The surface covered by the binder has two parts: a patch of β-strands mixing hydrophobic and charged side chains, and the loop at the target's N-terminus. The target is a PilZ domain-containing protein from Oceanospirillaceae, and the binder is a 124-residue nanobody.

Target sequence: MTESFAITDLSEDSGSSNRRRDARRMAFWTVSFQDLSGKWSRAKTDNVSAGGLQIIADTSFPNGTKLFVRMPLIYREHKKQIEAIVEVRYAVASSVGFKTGLMFTRITDPDREFLRAYSEKEI

Starting nanobody: QVQLQESGGGLVQAGGSLKLSCTASGLTSNTNELGWFRQIARKKREFVASIKVSDGSTNYLDSVKGRFIISRDDAKNTLYLQMNSLKPEDTAVYYCAALLVLYVSRFVLEYTYWGQGTQVTVSS

Folding the sequences together gives this model.
Amino acid sequence: MTESFAITDLSEDSGSSNRRRDARRMAFWTVSFQDLSGKWSRAKTDNVSAGGLQIIADTSFPNGTKLFVRMPLIYREHKKQIEAIVEVRYAVASSVGFKTGLMFTRITDPDREFLRAYSEKEI
Amino acid sequence: QVQLQESGGGLVQAGGSLKLSCTASGLTSNTNELGWFRQIARKKREFVASIKVSDGSTNYLDSVKGRFIISRDDAKNTLYLQMNSLKPEDTAVYYCAALLVLYVSRFVLEYTYWGQGTQVTVSS
């Protein structure tokens, strides 16, 4: 299916403006990500939540940058490949690289539920 | 890095014409659609016209059909909007837009890039 301006309603506000912060938990998982040019890169997370990831990236991404992320992981009895579309919310220079906040804009319900359960220490 | 720059706006009498241009740099093969939007003060940005890169098909806001013509020159990476029979209600800031789309796995990665806008003022 080909996306189109005519199908996209630019007038709607689909987000909640005052949502509480999702629980976050440390996670040091490998993530691959692809930008709109099609270029792949890799990074490690340092924490995750139902709503997003923080990664340590080698380069700075402008806020608003859209990325596809793929995160294969094995955690206890769980073997998953988490995939999502994310938006860059911040990138902050540090001694280990750019701490980069990524918000999920598209993620499957099972993958979001896994991250919620993990971050709330249910698994 | 996608950059869009509009030109050709200005003041024109009702019934007159203007031709807007948008030069683009950094567009990739993932560029799906190019278009024009406009924003009237204190209102939401409104779709005006678009052209699909794949087949050149066009789409127009109903109120501008027959008056506005979108076109592109691929060799110059330039998008145009010929605006004829202008009315005072066409007064707005006009924005060039590019929709980039990448299909990956079961997902669609998409983003719209915008120009800075060019003012069009139609006096009665």

All structures and outcomes here are computed, not measured in experiments. Each variant makes one replacement in the template, meaning the best design so far. Residues are numbered sequentially along each chain, not by an antibody scheme, and the CDRs are the nanobody's variable loops.

## Variant 1: Val104His

The binder's Val104, in CDR3, rests against target Phe68. Does Val104His make the nanobody less effective at binding?

Prediction: Yes, less effective, so valine stays. The variant cannot be placed confidently on the target, leaving its contacts unknown. A polar imidazole may suit this aromatic neighbour less well than a compact hydrocarbon does.

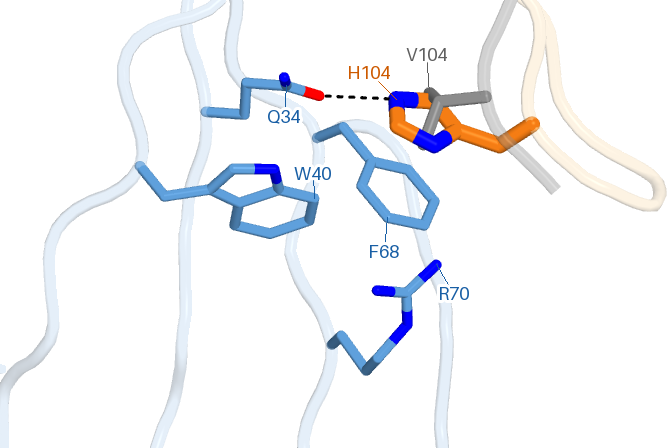
Val104His, with the old side chain gray, the new one orange, and target Gln34, Trp40, Phe68 and Arg70 blue. These views use one predicted model apiece and draw its polar contacts as dashes; the text counts only contacts that most of the models share.

## Variant 2: Phe107Leu

Phe107 in CDR3 lies against target Phe68, Glu83, Ala84, Ile85 and Arg106. Does Phe107Leu hurt or help binding?

Prediction: It hurts. Leucine keeps the other neighbours but loses target Arg106. New contacts elsewhere, including a salt bridge from binder Glu110 to that arginine, do not compensate. The broad ring probably covers this patch better.

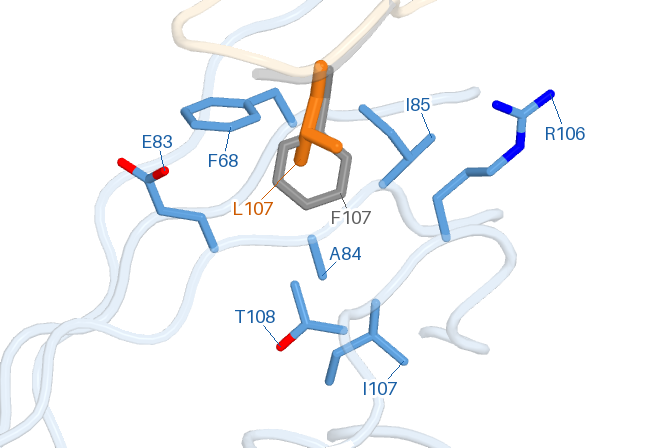
Phe107Leu among target Phe68, Glu83, Ala84, Ile85 and Arg106.

## Variant 3: Thr28Pro

Thr28 in CDR1 only grazes target Leu36. After Thr28Pro, how well does the nanobody bind?

Prediction: Probably less well than before. Proline makes no lasting contact, and binder Leu109 loses its packing against target Asp35. Proline restricts the backbone, so it may disturb the interface indirectly by reshaping CDR1.

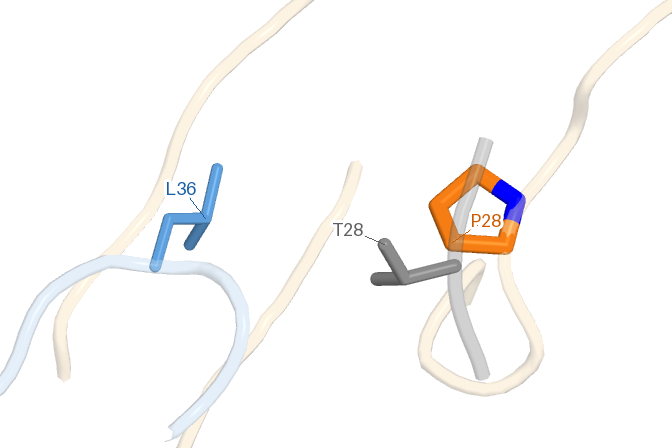
Thr28Pro beside target Leu36.

## Variant 4: Glu33Phe

Glu33 in CDR1 sits against target Ser4 and Phe5, hydrogen-bonding to the serine and to the phenylalanine's backbone. Can you tell whether Glu33Phe loses or gains affinity?

Prediction: It loses affinity. The ring touches target Glu3, Ser4 and Phe5 but cannot make glutamate's hydrogen bonds. Binder Asn32 also loses its bond to the target's Glu3 backbone. Packing alone seems a poor exchange for these polar contacts.

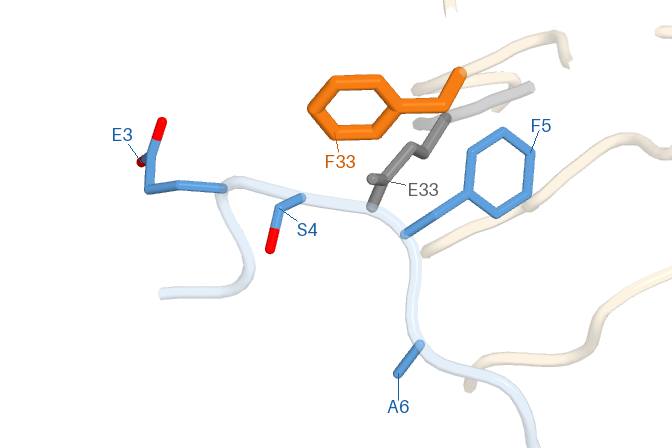
Glu33Phe alongside target Glu3, Ser4, Phe5 and Ala6.

## Variant 5: Ser105Gly

Ser105 in CDR3 touches target Phe68 and hydrogen-bonds to target Glu83. How would you characterise the outcome of Ser105Gly?

Prediction: Impaired binding. Glycine has no side chain and holds neither contact. The missing hydroxyl is a likely cause, and a looser backbone may add to the cost.

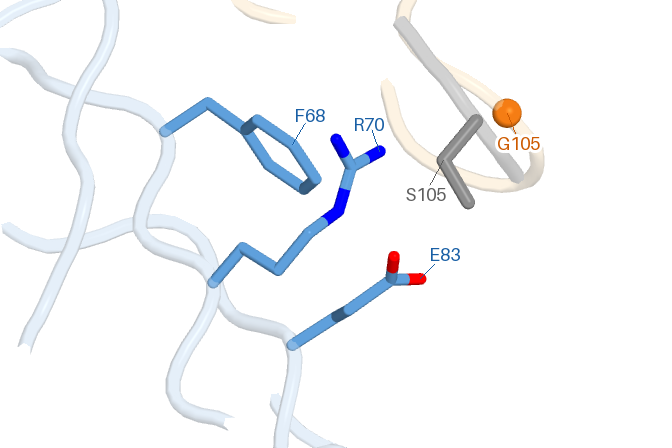
Ser105Gly near target Phe68, Arg70 and Glu83.

## Variant 6: Tyr111Phe

Tyr111 in CDR3 leans on target Leu36 and Lys66. Does Tyr111Phe render the binder less effective?

Prediction: Yes, far less effective, and the starting design remains the template. No reliable arrangement of the complex emerges, so contacts cannot explain the drop. Since only a hydroxyl is removed, a polar group may matter here.

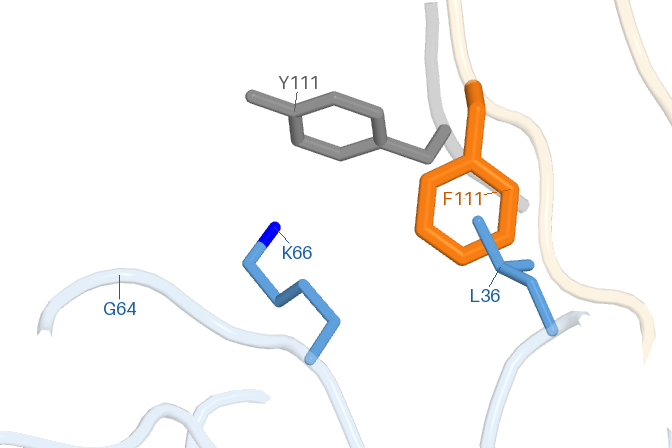
Tyr111Phe with target Leu36, Gly64 and Lys66.

## Variant 7: Leu99Lys

Leu99 in CDR3 packs against target Ser4 and Phe5. Would you say Leu99Lys hurts or helps binding?

Prediction: It helps, and this variant becomes the template. Lysine still touches target Phe5 and now hydrogen-bonds to the target's Glu3 backbone, while binder Asn32 loses its own bond there. Binder Arg45 gains contact with target Leu10, and binder Phe47 and Asn59 with target Ala6. Lysine probably suits this loop because its hydrocarbon stem can pack while its amine reaches an exposed carbonyl.

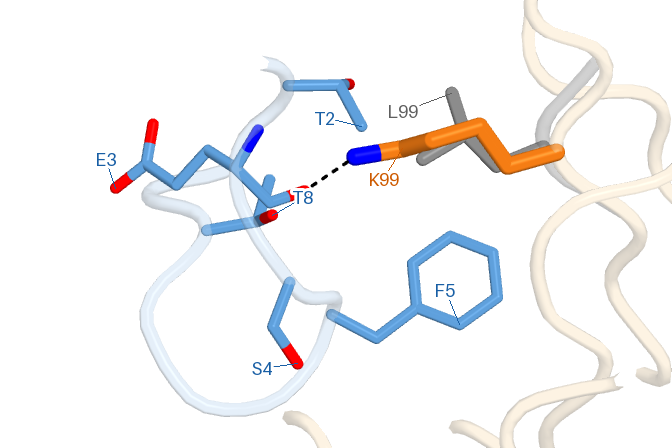
Leu99Lys beside target Thr2, Glu3, Ser4, Phe5 and Thr8.

## Variant 8: Thr112Tyr

In the new template, Thr112 of CDR3 contacts target Phe5. How well does the nanobody bind after Thr112Tyr?

Prediction: Probably far less well. The modelled complex is too uncertain to show new contacts. Several binder side chains already surround target Phe5, so there may be no room for a large ring.

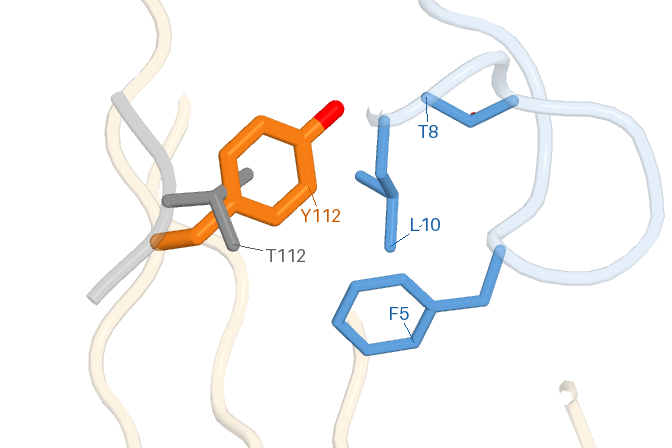
Thr112Tyr near target Phe5, Thr8 and Leu10.

## Variant 9: Tyr103Phe

Tyr103 in CDR3 lightly brushes target Met1 and Thr2. Does Tyr103Phe lose or gain affinity relative to the template?

Prediction: Neither gain nor loss, and tyrosine is kept. Phenylalanine has no persistent contact with the target. With so little interaction beforehand, the hydroxyl probably contributes little in this template.

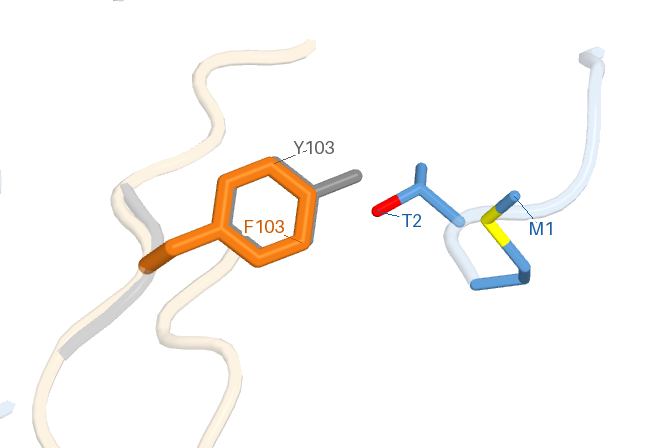
Tyr103Phe with target Met1 and Thr2.

## Variant 10: Tyr111Gln

In the current template, Tyr111 of CDR3 rests on target Leu36. What is the binding outcome of Tyr111Gln?

Prediction: Greatly improved binding, so Gln111 joins Lys99 in the template. Glutamine hydrogen-bonds to the backbone of target Gly64 and Lys66 and packs against target Thr65 and Lys66. Its amide can both donate and accept hydrogen bonds, which probably suits the exposed strand backbone. That reading also fits the poor result for phenylalanine, whose ring has no polar group.

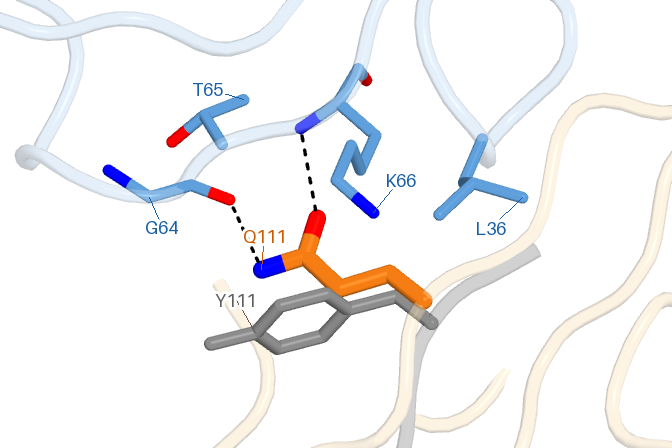
Tyr111Gln with target Leu36, Gly64, Thr65 and Lys66.

## Variant 11: Phe107Val

Phe107 in CDR3 still covers target Phe68, Glu83, Ala84, Ile85 and Arg106. Does Phe107Val make binding less effective?

Prediction: Yes, less effective. Valine reaches target Phe68, Ile85 and Arg106 but not Glu83 or Ala84, and the binder's own Arg106 loses its salt bridge to target Glu83. As with leucine, a smaller aliphatic side chain seems unable to match the ring's coverage.

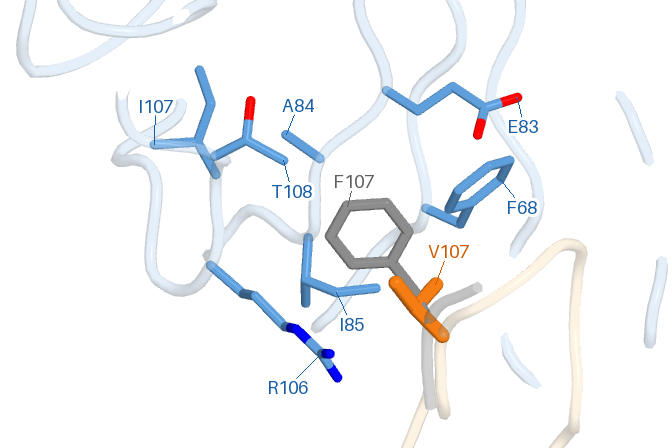
Phe107Val among target Phe68, Glu83, Ala84, Ile85 and Arg106.

## Variant 12: Leu34His

Leu34 in CDR1 makes only glancing contact with target Phe5. Does Leu34His hurt or help binding?

Prediction: Neither, so leucine stays. Histidine is just as marginally in touch with target Phe5, suggesting that this side chain does little at the interface.

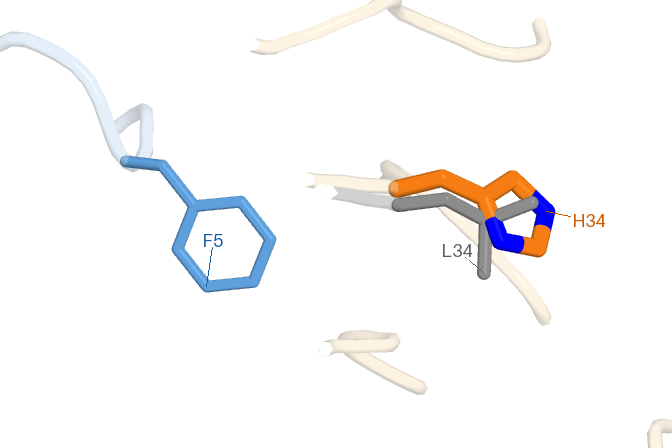
Leu34His near target Phe5.

## Variant 13: Leu109Phe

Leu109 in CDR3 nestles among target Asp35, Leu36, Lys66, Leu67 and Ile85. After Leu109Phe, how well does the nanobody bind?

Prediction: Probably less well than before. The ring picks up target Phe68 but loses Asp35. Binder Glu110 also loses its hydrogen bond to target Thr2, and binder Gln111 its bond to the target's Gly64 backbone. The extra bulk may push these neighbours out of position.

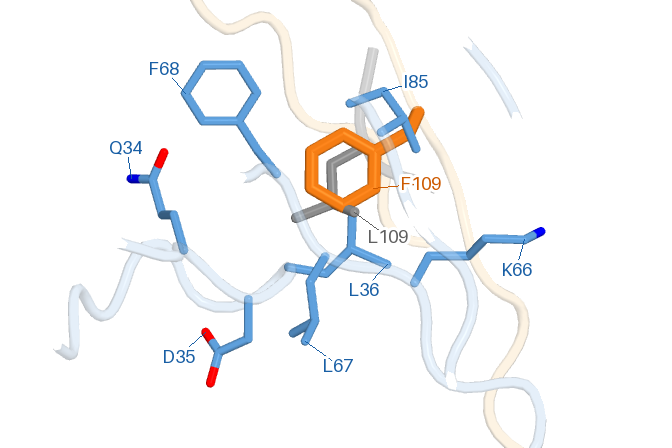
Leu109Phe among target Asp35, Leu36, Lys66, Leu67, Phe68 and Ile85.

## Variant 14: Glu33His

Glu33 in CDR1 now touches target Ser4 and Phe5 and hydrogen-bonds to the latter's backbone. Would you expect Glu33His to lose or gain affinity?

Prediction: Neither, and glutamate is kept. Histidine packs against target Glu3 and Phe5 without the backbone bond. Binder Lys52 gains a salt bridge to target Glu3, while binder Lys99 loses its bond to that residue's backbone and some packing elsewhere disappears. Gains and losses may cancel, whereas the phenylalanine variant, made on an earlier template, gains no such bridge.

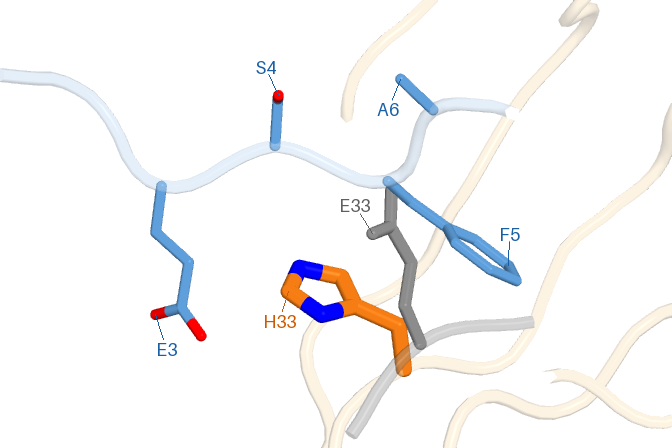
Glu33His alongside target Glu3, Ser4, Phe5 and Ala6.

## Variant 15: Asn30Tyr

Asn30 in CDR1 hydrogen-bonds to the backbone of target Leu36. How would you characterise the effect of Asn30Tyr?

Prediction: Improved binding, and Tyr30 enters the template. Tyrosine lies against target Ser37 and Gly38, and binder Thr28 takes over the bond to the target's Leu36 backbone. These small target residues probably let a flat ring approach closely. That appears to outweigh losing the salt bridge from binder Arg106 to target Glu83 and the packing of binder Tyr113 against target Leu36.

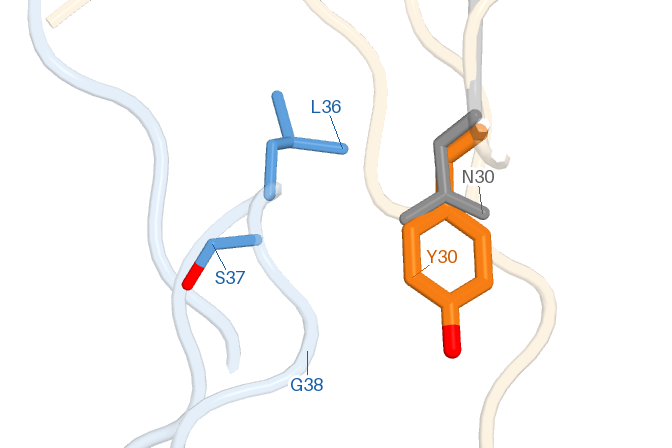
Asn30Tyr beside target Leu36, Ser37 and Gly38.

## Variant 16: Tyr113Arg

Tyr113 in CDR3 now only skims target Leu36. Does Tyr113Arg render the binder less effective?

Prediction: Yes, less effective, so tyrosine stays. Arginine finds no stable partner on the target. So small a change in contacts does not explain the result.

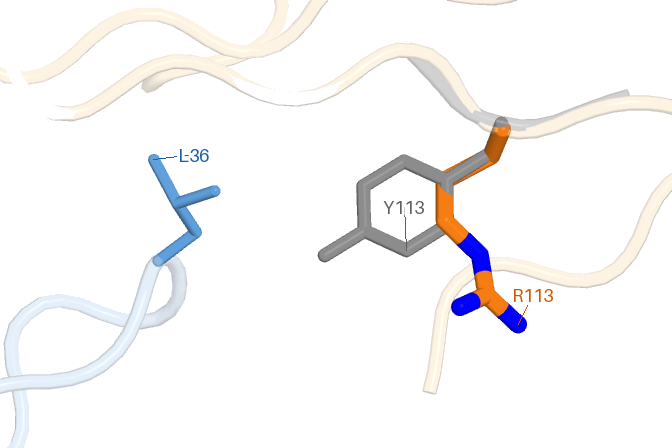
Tyr113Arg near target Leu36.

## What the target wants

The best design is Asn30Tyr/Leu99Lys/Tyr111Gln. It is predicted to bind far better than the starting nanobody, and its interface is modelled with confidence.

Its sequence: QVQLQESGGGLVQAGGSLKLSCTASGLTSYTNELGWFRQIARKKREFVASIKVSDGSTNYLDSVKGRFIISRDDAKNTLYLQMNSLKPEDTAVYYCAAKLVLYVSRFVLEQTYWGQGTQVTVSS

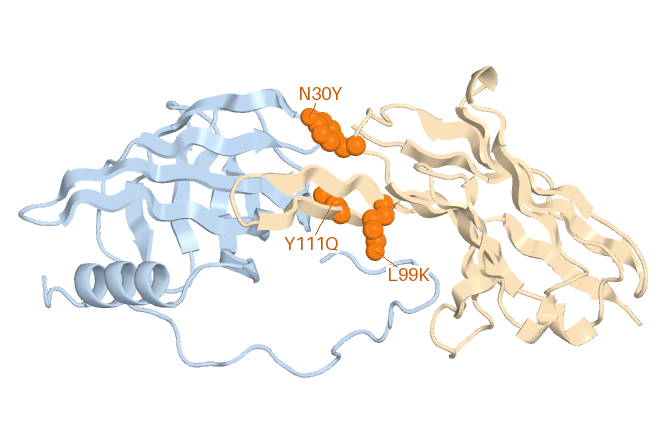
The whole complex, with the target pale blue, the binder pale orange and the Asn30Tyr/Leu99Lys/Tyr111Gln side chains as orange spheres.

On the target's strands, the predictions favor hydrophobic binder side chains of matching size: compact Val104 against target Trp40 and Phe68, aromatic Phe107 across target Phe68 and Ile85, and Leu109 between target Leu36 and Ile85. Around this core they favor the binder's Ser105 hydroxyl for target Glu83, its Tyr30 ring over target Ser37 and Gly38, and especially its Gln111 amide for the backbone of target Gly64 and Lys66.

Along the target's N-terminal loop, they favor surrounding Phe5 while hydrogen-bonding to nearby backbone. Binder Lys99 and Glu33 each do both, though histidine is tolerated at position 33. The binder's small Thr112 and framework Phe37 and Phe47 add packing.

In the binder, the predictions argue against shrinking positions 105 and 107, putting bulky rings at 109 and 112, and using phenylalanine at 33 or 111. They also disfavor proline at 28, histidine at 104 and arginine at 113.